# Nanobody contacts on a mycobacterial transcription antitermination regulator

The nanobody (VHH) covered a largely helical surface of its target, a transcription antitermination regulator from Mycobacterium. One helix offered a flat stretch of glycine and alanine, with polar residues at one end. Another presented aliphatic side chains and an aspartate before running into a loop. All structures and effects described here came from computational prediction, and none was confirmed by experiment.

Target sequence: MHHHHHHPHPRPGDHRSRREIDQAIGALMGIRRCSAEDALQEIAQAVHTTGIGIGGVSRALLDTVAGPAEPGAGPAHAHWATVLALPAREAPP

Starting nanobody: QVQLVESGGALVQPGGSLRLSCAASGFTVRNAVGRWYRQAPGKEREWVAGMLPGNGRTSYEDSVKGRFTISRDDARNTVYLQMNSLKPEDTAVYYCNVIYYREYWGQGTQVTVSS

Backbone model:
Amino acid sequence: MHHHHHHPHPRPGDHRSRREIDQAIGALMGIRRCSAEDALQEIAQAVHTTGIGIGGVSRALLDTVAGPAEPGAGPAHAHWATVLALPAREAPP
Amino acid sequence: QVQLVESGGALVQPGGSLRLSCAASGFTVRNAVGRWYRQAPGKEREWVAGMLPGNGRTSYEDSVKGRFTISRDDARNTVYLQMNSLKPEDTAVYYCNVIYYREYWGQGTQVTVSS
Repeated sequence: MHHHHHHPHPRPGDHRSRREIDQAIGALMGIRRCSAEDALQEIAQAVHTTGIGIGGVSRALLDTVAGPAEPGAGPAHAHWATVLALPAREAPP
Repeated sequence: QVQLVESGGALVQPGGSLRLSCAASGFTVRNAVGRWYRQAPGKEREWVAGMLPGNGRTSYEDSVKGRFTISRDDARNTVYLQMNSLKPEDTAVYYCNVIYYREYWGQGTQVTVSS
């Protein structure tokens, strides 16, 4: 039986994507008042729905939470603008 | 326990400037989406500005672009809103909002722009 100790060397970009995913989970938990598991499940569903990778979906989520998306924003931004606006159906006239 | 304390609201003449501060405790603002909202009397609370965590990109409501700047001082754990070229229509109570795991609101600070 051998020890499987490595000299891990993070590749460029690895920390950025993981950090953005973690930040997106936290933001969605705050918006939805849900568990981390539920937030990750919703993010994974967004990946499935849009066809955009988890980093891109996570970045788009953060953009959308920060403020309204610009007109002509991409599919991930459009997805989040739609699904995060659902609780606002009580506010529109 | 998390607290957000806004300050800096004042009475100011049109064309003047103010800087609002939102000091956080029990919460690290660098990890949060930071936002400013405002509410004029008899109106709904409206989004003014937002900032992503980290070296986050900022965004602004159209009527304040070029006049307002959201920023953050991580050492002071504080979010700011620099407001320049103030107009009477900017008169409102301004609220700080942060989101990471939970959503928190400050109590608001009154800004009045009047001759």

Residues are numbered sequentially along each chain, without an antibody numbering scheme. At the start, the binder's CDR3 lay along the target helix from Gln23 to Ile31. CDR2 met target Gln23, Leu62 and Asp63, while CDR1 and framework Trp47 covered the target from Val65 to Pro68. Every edit was to the binder, and each mutant was built on and compared with the working design, the best one up to that point.

## The helix end at target Val65 and Ala66

The first mutant, p.Met51Phe, replaced a CDR2 methionine that only grazed target Ala66. Predicted binding was reduced. Phenylalanine was just as peripheral, and although binder Leu52 gained contact with Ala66, nothing in the contacts accounted for the decline.

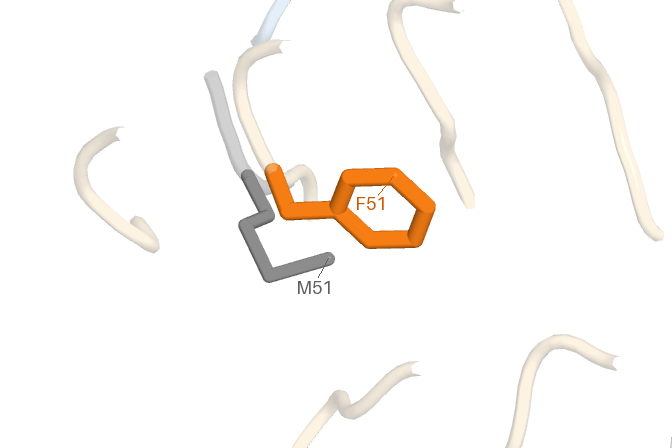
Close-up of p.Met51Phe in the colours used throughout (old side chain gray, new orange, target blue), with no target residue near enough to be drawn. Dashes in these pictures mark polar contacts in a single prediction; the discussion ignores those that don't recur across predictions.

With p.Met51Trp, the same marginal contact was handed to a larger ring. The mutant performed about the same in silico and was not kept. Tryptophan also just brushed target Ala66, and binder Tyr100 lost its packing on target Gly26. Bulk alone therefore seemed a poor explanation for the phenylalanine result.

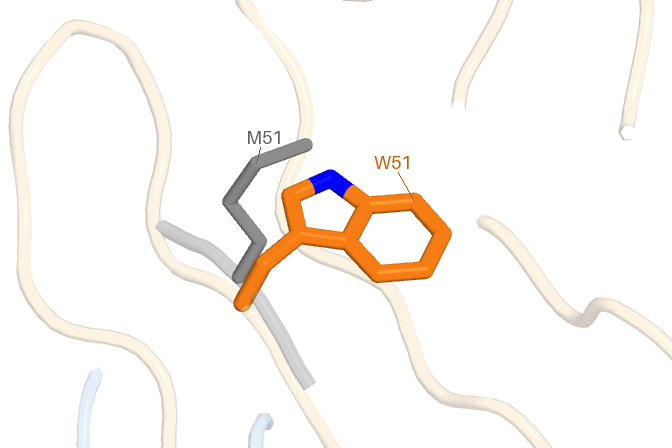
Close-up of p.Met51Trp, with no target residue close enough to appear.

In CDR1, p.Val33Phe enlarged a side chain that rested on target Val65 and Ala66. The calculation strongly disfavored it, and no reliable placement of the binder emerged. Valine probably filled a shallow space against the helix that could not take a phenyl ring.

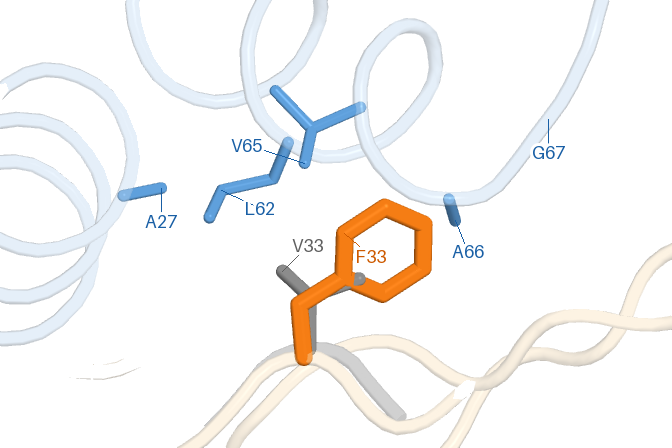
The p.Val33Phe variant overlaid on the earlier pose, with target Ala27, Leu62, Val65, Ala66 and Gly67.

## CDR3 and the helix around target Gly26

Binder Tyr101 packed on target Gly26 and Met29 and formed main-chain hydrogen bonds with Gly26 and Gly30. Removing its hydroxyl with p.Tyr101Phe gave a mutant that underperformed in silico. Phenylalanine kept the packing and the bond to Gly26 but not the bond to Gly30. A wholly nonpolar ring may have been a poorer match for this site, though the contacts did not establish a cause.

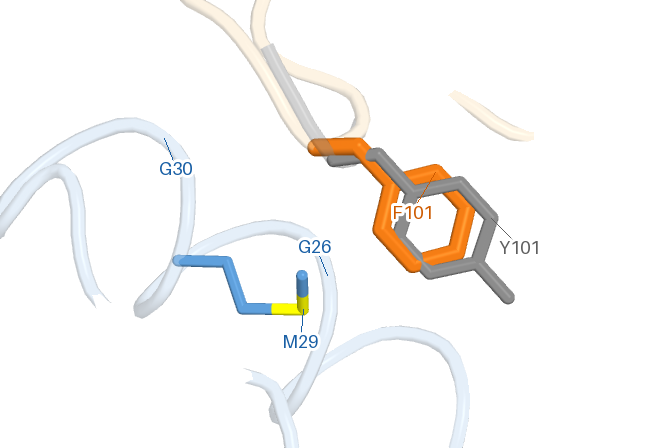
Close-up of p.Tyr101Phe beside target Gly26, Met29 and Gly30.

The pair p.Leu52Asp + p.Ile99Met altered a CDR2 leucine lying on target Leu62 and Asp63, and a CDR3 isoleucine lying on target Ala27, Gly30 and Ile31. Predicted binding fell sharply, leaving the complex without a dependable model. Aspartate would have brought negative charge next to Asp63, and flexible methionine may have fitted less snugly than isoleucine. Either edit could have been responsible.

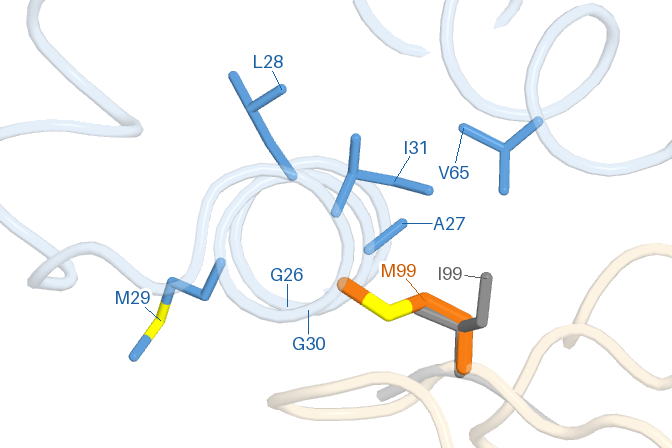
The p.Ile99Met edit, with the variant superposed on the earlier pose, near target Gly26 through Ile31 and Val65.

Next, p.Tyr100Asp exchanged the CDR3 ring covering target Gln23 and Gly26 for a short acid. This was disfavored by the calculation. Asp100 made a main-chain hydrogen bond with target Ala27, but the ring's packing disappeared, as did binder Ile99's contact with target Ile31 and binder Tyr101's bond to Gly26. Glycine leaves a helix surface exposed for a flat ring to cover, and losing that cover plausibly unsettled the loop.

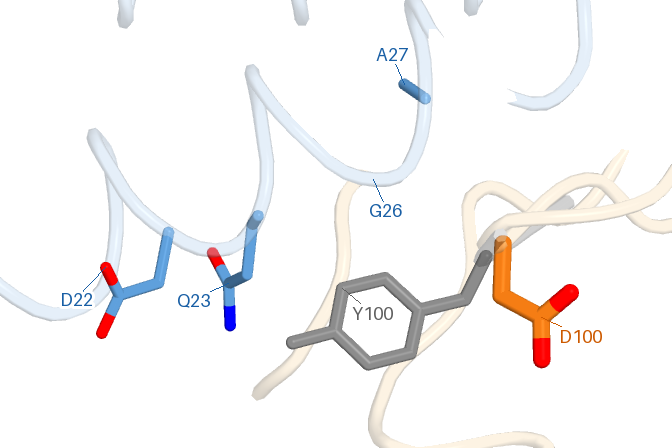
Close-up of p.Tyr100Asp with target Asp22, Gln23, Gly26 and Ala27.

In p.Met51Tyr + p.Tyr100Phe, the methionine at the edge of target Ala66 gained a phenolic ring, and the tyrosine over target Gln23 and Gly26 lost its hydroxyl. The mutant underperformed by a wide margin in silico. Tyr51 remained peripheral and Phe100 only skimmed Gly26. New packing by binder Arg45 on target Pro92 and binder Leu52 on Ala66 did not compensate. The hydroxyl may have helped seat the ring, but the edits were not tested separately.

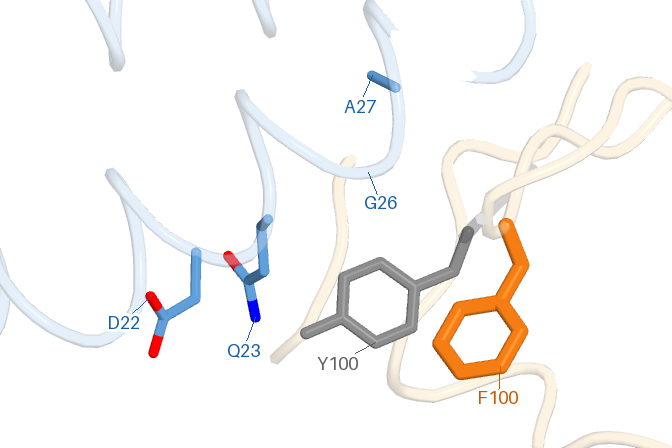
Close-up of p.Tyr100Phe with target Asp22, Gln23, Gly26 and Ala27.

The edit p.Tyr101Thr put a small polar residue in place of the ring that lay on target Gly26 and Met29, at the position whose backbone bonded to Gly26 and Gly30. Predicted binding improved, and this became the working design. Threonine kept the Gly26 hydrogen bond and the Met29 packing, suggesting that a ring was unnecessary. Like phenylalanine, it lacked the Gly30 bond, so that loss alone could not explain the earlier decline. The source of the gain was unclear.

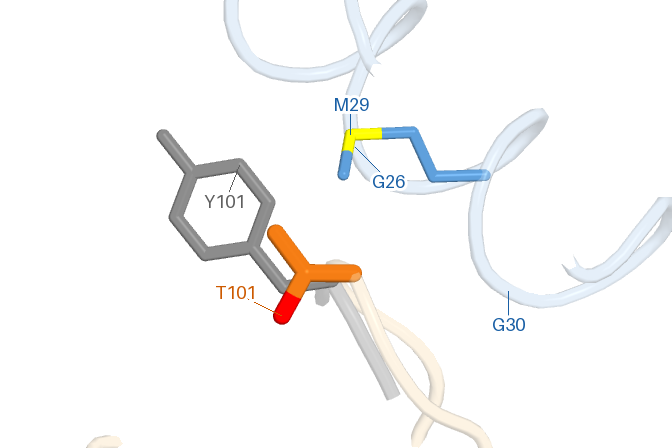
Close-up of p.Tyr101Thr beside target Gly26, Met29 and Gly30.

## Target Gln23, Asp63 and the neighbouring patches

In the working design, CDR1 Asn31 packed against target Gln23 and hydrogen-bonded to it. The edit p.Asn31Asp, which kept the shape but added a charge, was heavily disfavored by the calculation. Aspartate held no stable contact with the target. It lacks asparagine's side-chain donor, and its charge may have been unwelcome on a helix carrying Glu20 and Asp22.

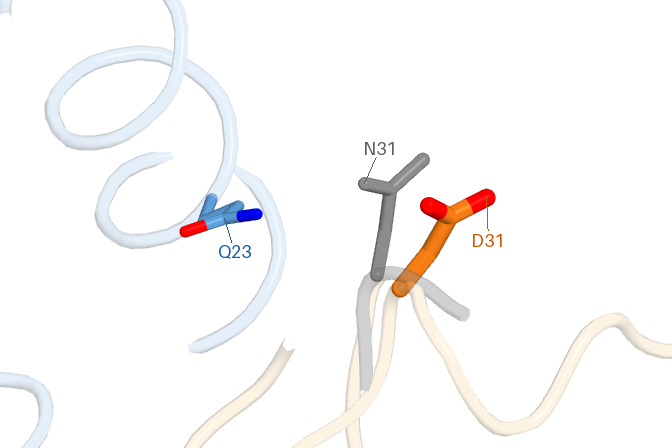
Close-up of p.Asn31Asp and target Gln23.

The mutant p.Arg57Trp + p.Ile99Val replaced a CDR2 arginine that formed a salt bridge with target Asp63 while lying near the like-charged target Arg59. It also shortened the isoleucine on target Ala27, Gly30 and Ile31. Predicted binding was greatly reduced, and the binder's position became uncertain. Tryptophan could not supply the salt bridge and valine offered less packing surface, but their shares of the loss were unknown.

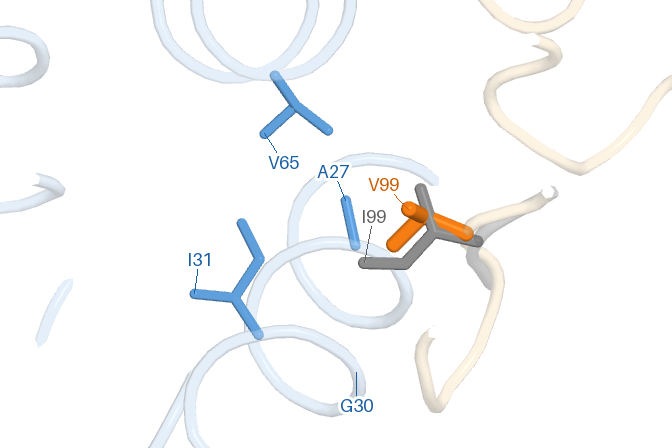
The p.Ile99Val edit, with the variant placed on the earlier pose, near target Ala27, Gly30, Ile31 and Val65.

With p.Met51Ser, the methionine that grazed target Ala66 became small and polar. This mutant outperformed the working design in silico and replaced it. Serine itself hardly reached Ala66, but binder Arg35 gained packing on target Val65. The benefit was probably indirect, perhaps through the way neighbouring side chains settled, since the substitutions here followed no simple size trend.

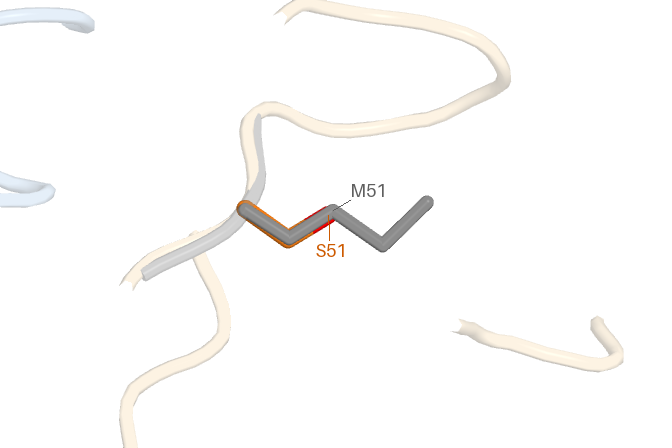
Close-up of p.Met51Ser, with no target residue within drawing range.

Both edits of p.Thr101Arg + p.Glu103Leu lay in CDR3, where Thr101 bonded to the backbone of target Gly26 and touched Met29, and Glu103 had no persistent target contact. Predicted binding was essentially unchanged, so neither was carried forward. Arg101 reproduced threonine's contacts. Binder Leu103 and Trp105 packed on target Glu90, binder Arg45 on target Pro92, and binder Ile99 on target Ala27, while binder Arg35 lost its packing on target Val65. The added contacts, mostly with a target loop, brought no net benefit.

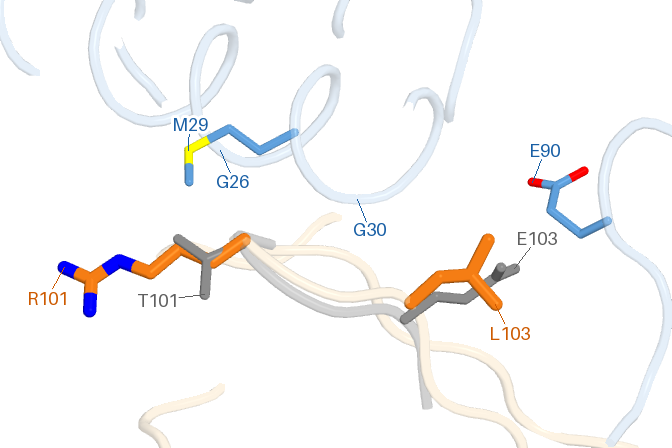
Close-up of p.Thr101Arg + p.Glu103Leu with target Gly26, Met29, Gly30 and Glu90.

The pair p.Arg35Lys + p.Arg57Ile replaced binder Arg35, which hydrogen-bonded to the backbone of target Val65 and packed on Val65 and Ala66, and binder Arg57, by then in only slight contact with target Asp63. The calculation strongly disfavored the mutant and found no convincing binding mode. Lysine keeps the charge but lacks the flat guanidinium group that may have suited the helix end. Isoleucine also removed a positive charge near Asp63, so blame could not be assigned.

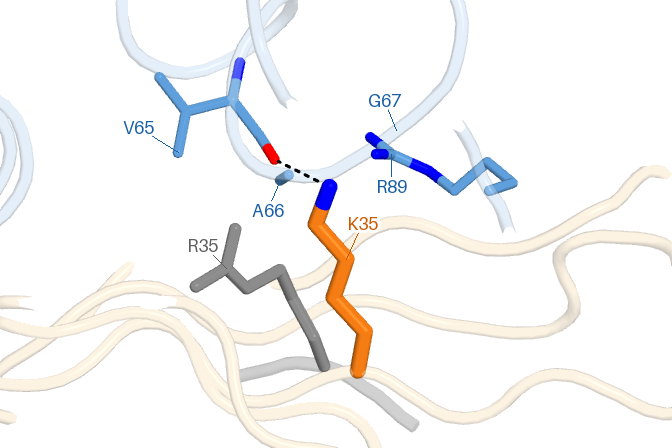
Close-up of p.Arg35Lys with target Val65, Ala66, Gly67 and Arg89.

## CDR1 and CDR2 around target Gln23 and Leu62

CDR2 Pro53 rested on target Gln23, and p.Pro53Thr removed its rigid ring. Predicted binding was reduced. Threonine still packed on Gln23, binder Asn55 gained a hydrogen bond to target Glu20, and binder Leu52 reached target Ala66. However, binder Asn31 lost its hold on Gln23, and binder Arg30 came close to the like-charged target Arg19. Proline may have maintained a loop shape that let CDR1 sit well.

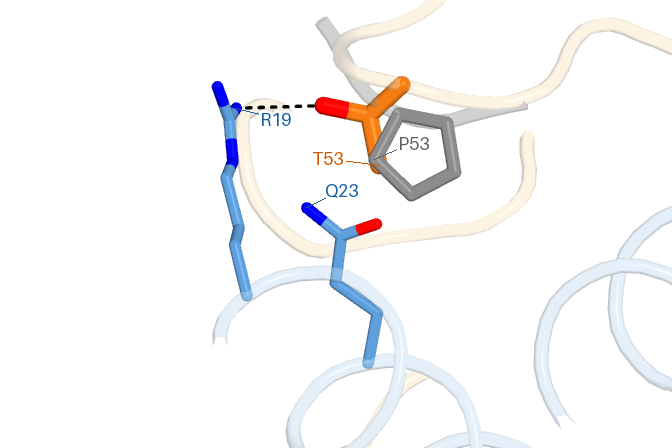
Close-up of p.Pro53Thr with target Arg19 and Gln23.

In p.Leu52Val + p.Thr101Arg, the leucine on target Leu62 and Asp63 was shortened, and the threonine engaging target Gly26 and Met29 became long and basic. The calculation favored this mutant, which became the working design. Val52 packed only on Leu62, and binder Arg57 gained packing on Asp63. Arg101 kept threonine's contacts and added a salt bridge to target Asp22. That bridge was a plausible contributor, but it had been absent when Arg101 was paired with Leu103, and neither edit was isolated.

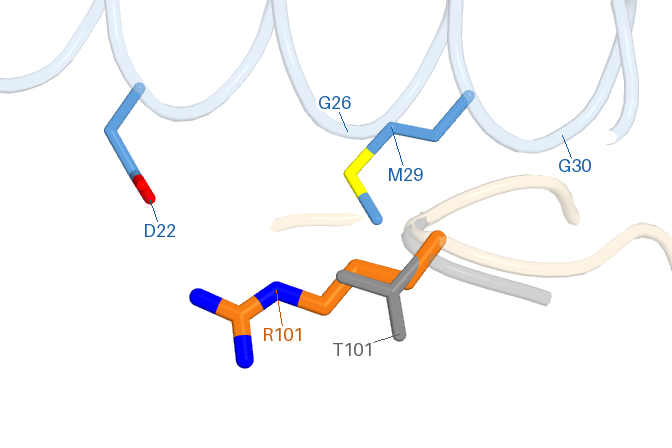
Close-up of p.Thr101Arg with target Asp22, Gly26, Met29 and Gly30.

The edit p.Asn31Thr replaced the amide that bonded to and packed on target Gln23. It made no appreciable difference to predicted binding and was not retained. Threonine touched Gln23 only lightly, so the hydrogen bond appeared dispensable in this background. This suggested that aspartate's charge had mattered more than the loss of the bond.

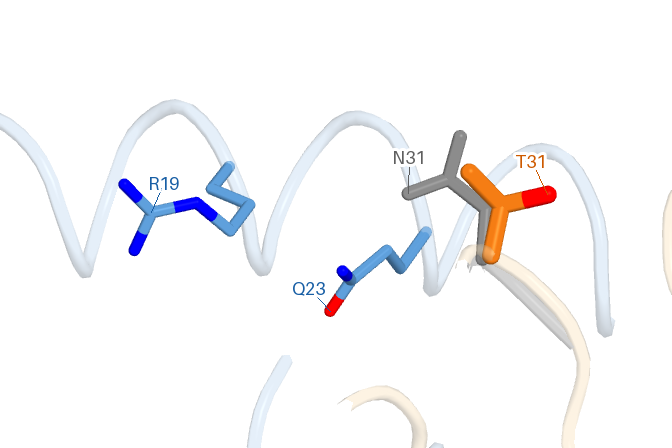
Close-up of p.Asn31Thr with target Arg19 and Gln23.

The mutant p.Arg30Lys + p.Ser51Pro changed a CDR1 arginine near target Arg19 and the serine at the fringe of target Ala66. It underperformed severely in silico and yielded no trustworthy docked structure. Lysine preserved the positive charge, whereas proline removed a backbone donor and could have distorted the start of CDR2. Proline was thus the likelier cause, though this was not shown.

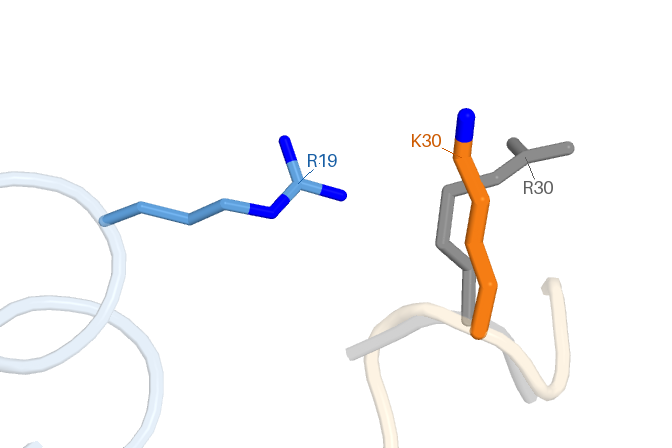
The p.Arg30Lys edit, with the variant overlaid on the earlier pose, beside target Arg19.

In p.Pro53Thr + p.Ile99Trp, the proline on target Gln23 and Leu62 was replaced along with the isoleucine on target Gly30 and Ile31. Predicted binding dropped steeply, and the binder could not be placed with confidence. Thr53 alone had caused a smaller decline in an earlier background, so tryptophan probably added to the loss by crowding the helix.

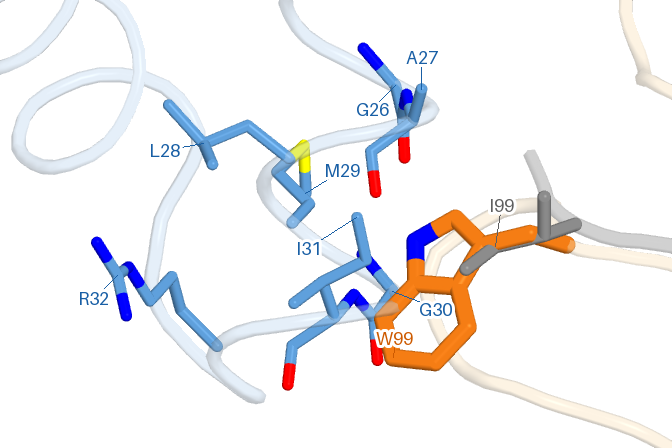
The p.Ile99Trp edit, with the variant superposed on the earlier pose, near target Gly26 through Arg32.

## The whole interface

The best design overall carried p.Met51Ser + p.Leu52Val + p.Tyr101Arg, with position 101 having passed through threonine. It far outperformed the starting nanobody in silico, and its interface was modelled with confidence.

Final nanobody: QVQLVESGGALVQPGGSLRLSCAASGFTVRNAVGRWYRQAPGKEREWVAGSVPGNGRTSYEDSVKGRFTISRDDARNTVYLQMNSLKPEDTAVYYCNVIYRREYWGQGTQVTVSS

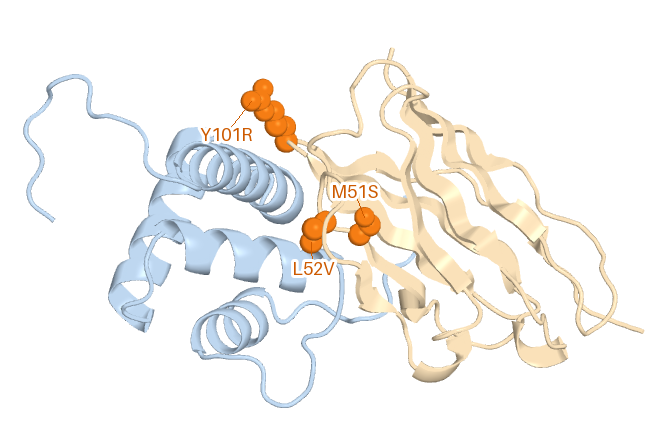
The final complex, with the target pale blue, the binder pale orange and side chains differing from the start as orange spheres.

On the target helix around Gly26, the predictions favored a closely fitted CDR3. Binder Ile99 packed on target Gly30 and Ile31, and every mutant that replaced it fared badly, although each carried another edit. Binder Tyr100 covered target Gln23 and Gly26 and, in the final model, hydrogen-bonded to Asp22. Position 101 needed no ring: threonine or arginine kept the main-chain bond to Gly26 and the Met29 packing, and arginine could also reach Asp22. Near target Gln23, the calculation preferred proline at binder position 53 and a neutral polar residue at 31.

On the target helix ending at Ala66, the favored design placed compact aliphatic residues at binder positions 33 and 52, Arg57 opposite target Asp63, and Arg35 and Trp47 against the backbone of target Val65 and Ala66, respectively. Serine was the best residue tried at 51, despite making almost no contact. At the rim, binder Lys65 paired with target Glu70 and binder Arg45 packed on target Ala91 and Pro92, though neither was tested.

The predictions argued against aspartate at binder positions 31 or 100, phenylalanine at 33 or 101, and threonine at 53. On the weaker evidence of paired edits, they also discouraged an acid at 52, proline at 51, and replacing Ile99, Arg35 or Arg57.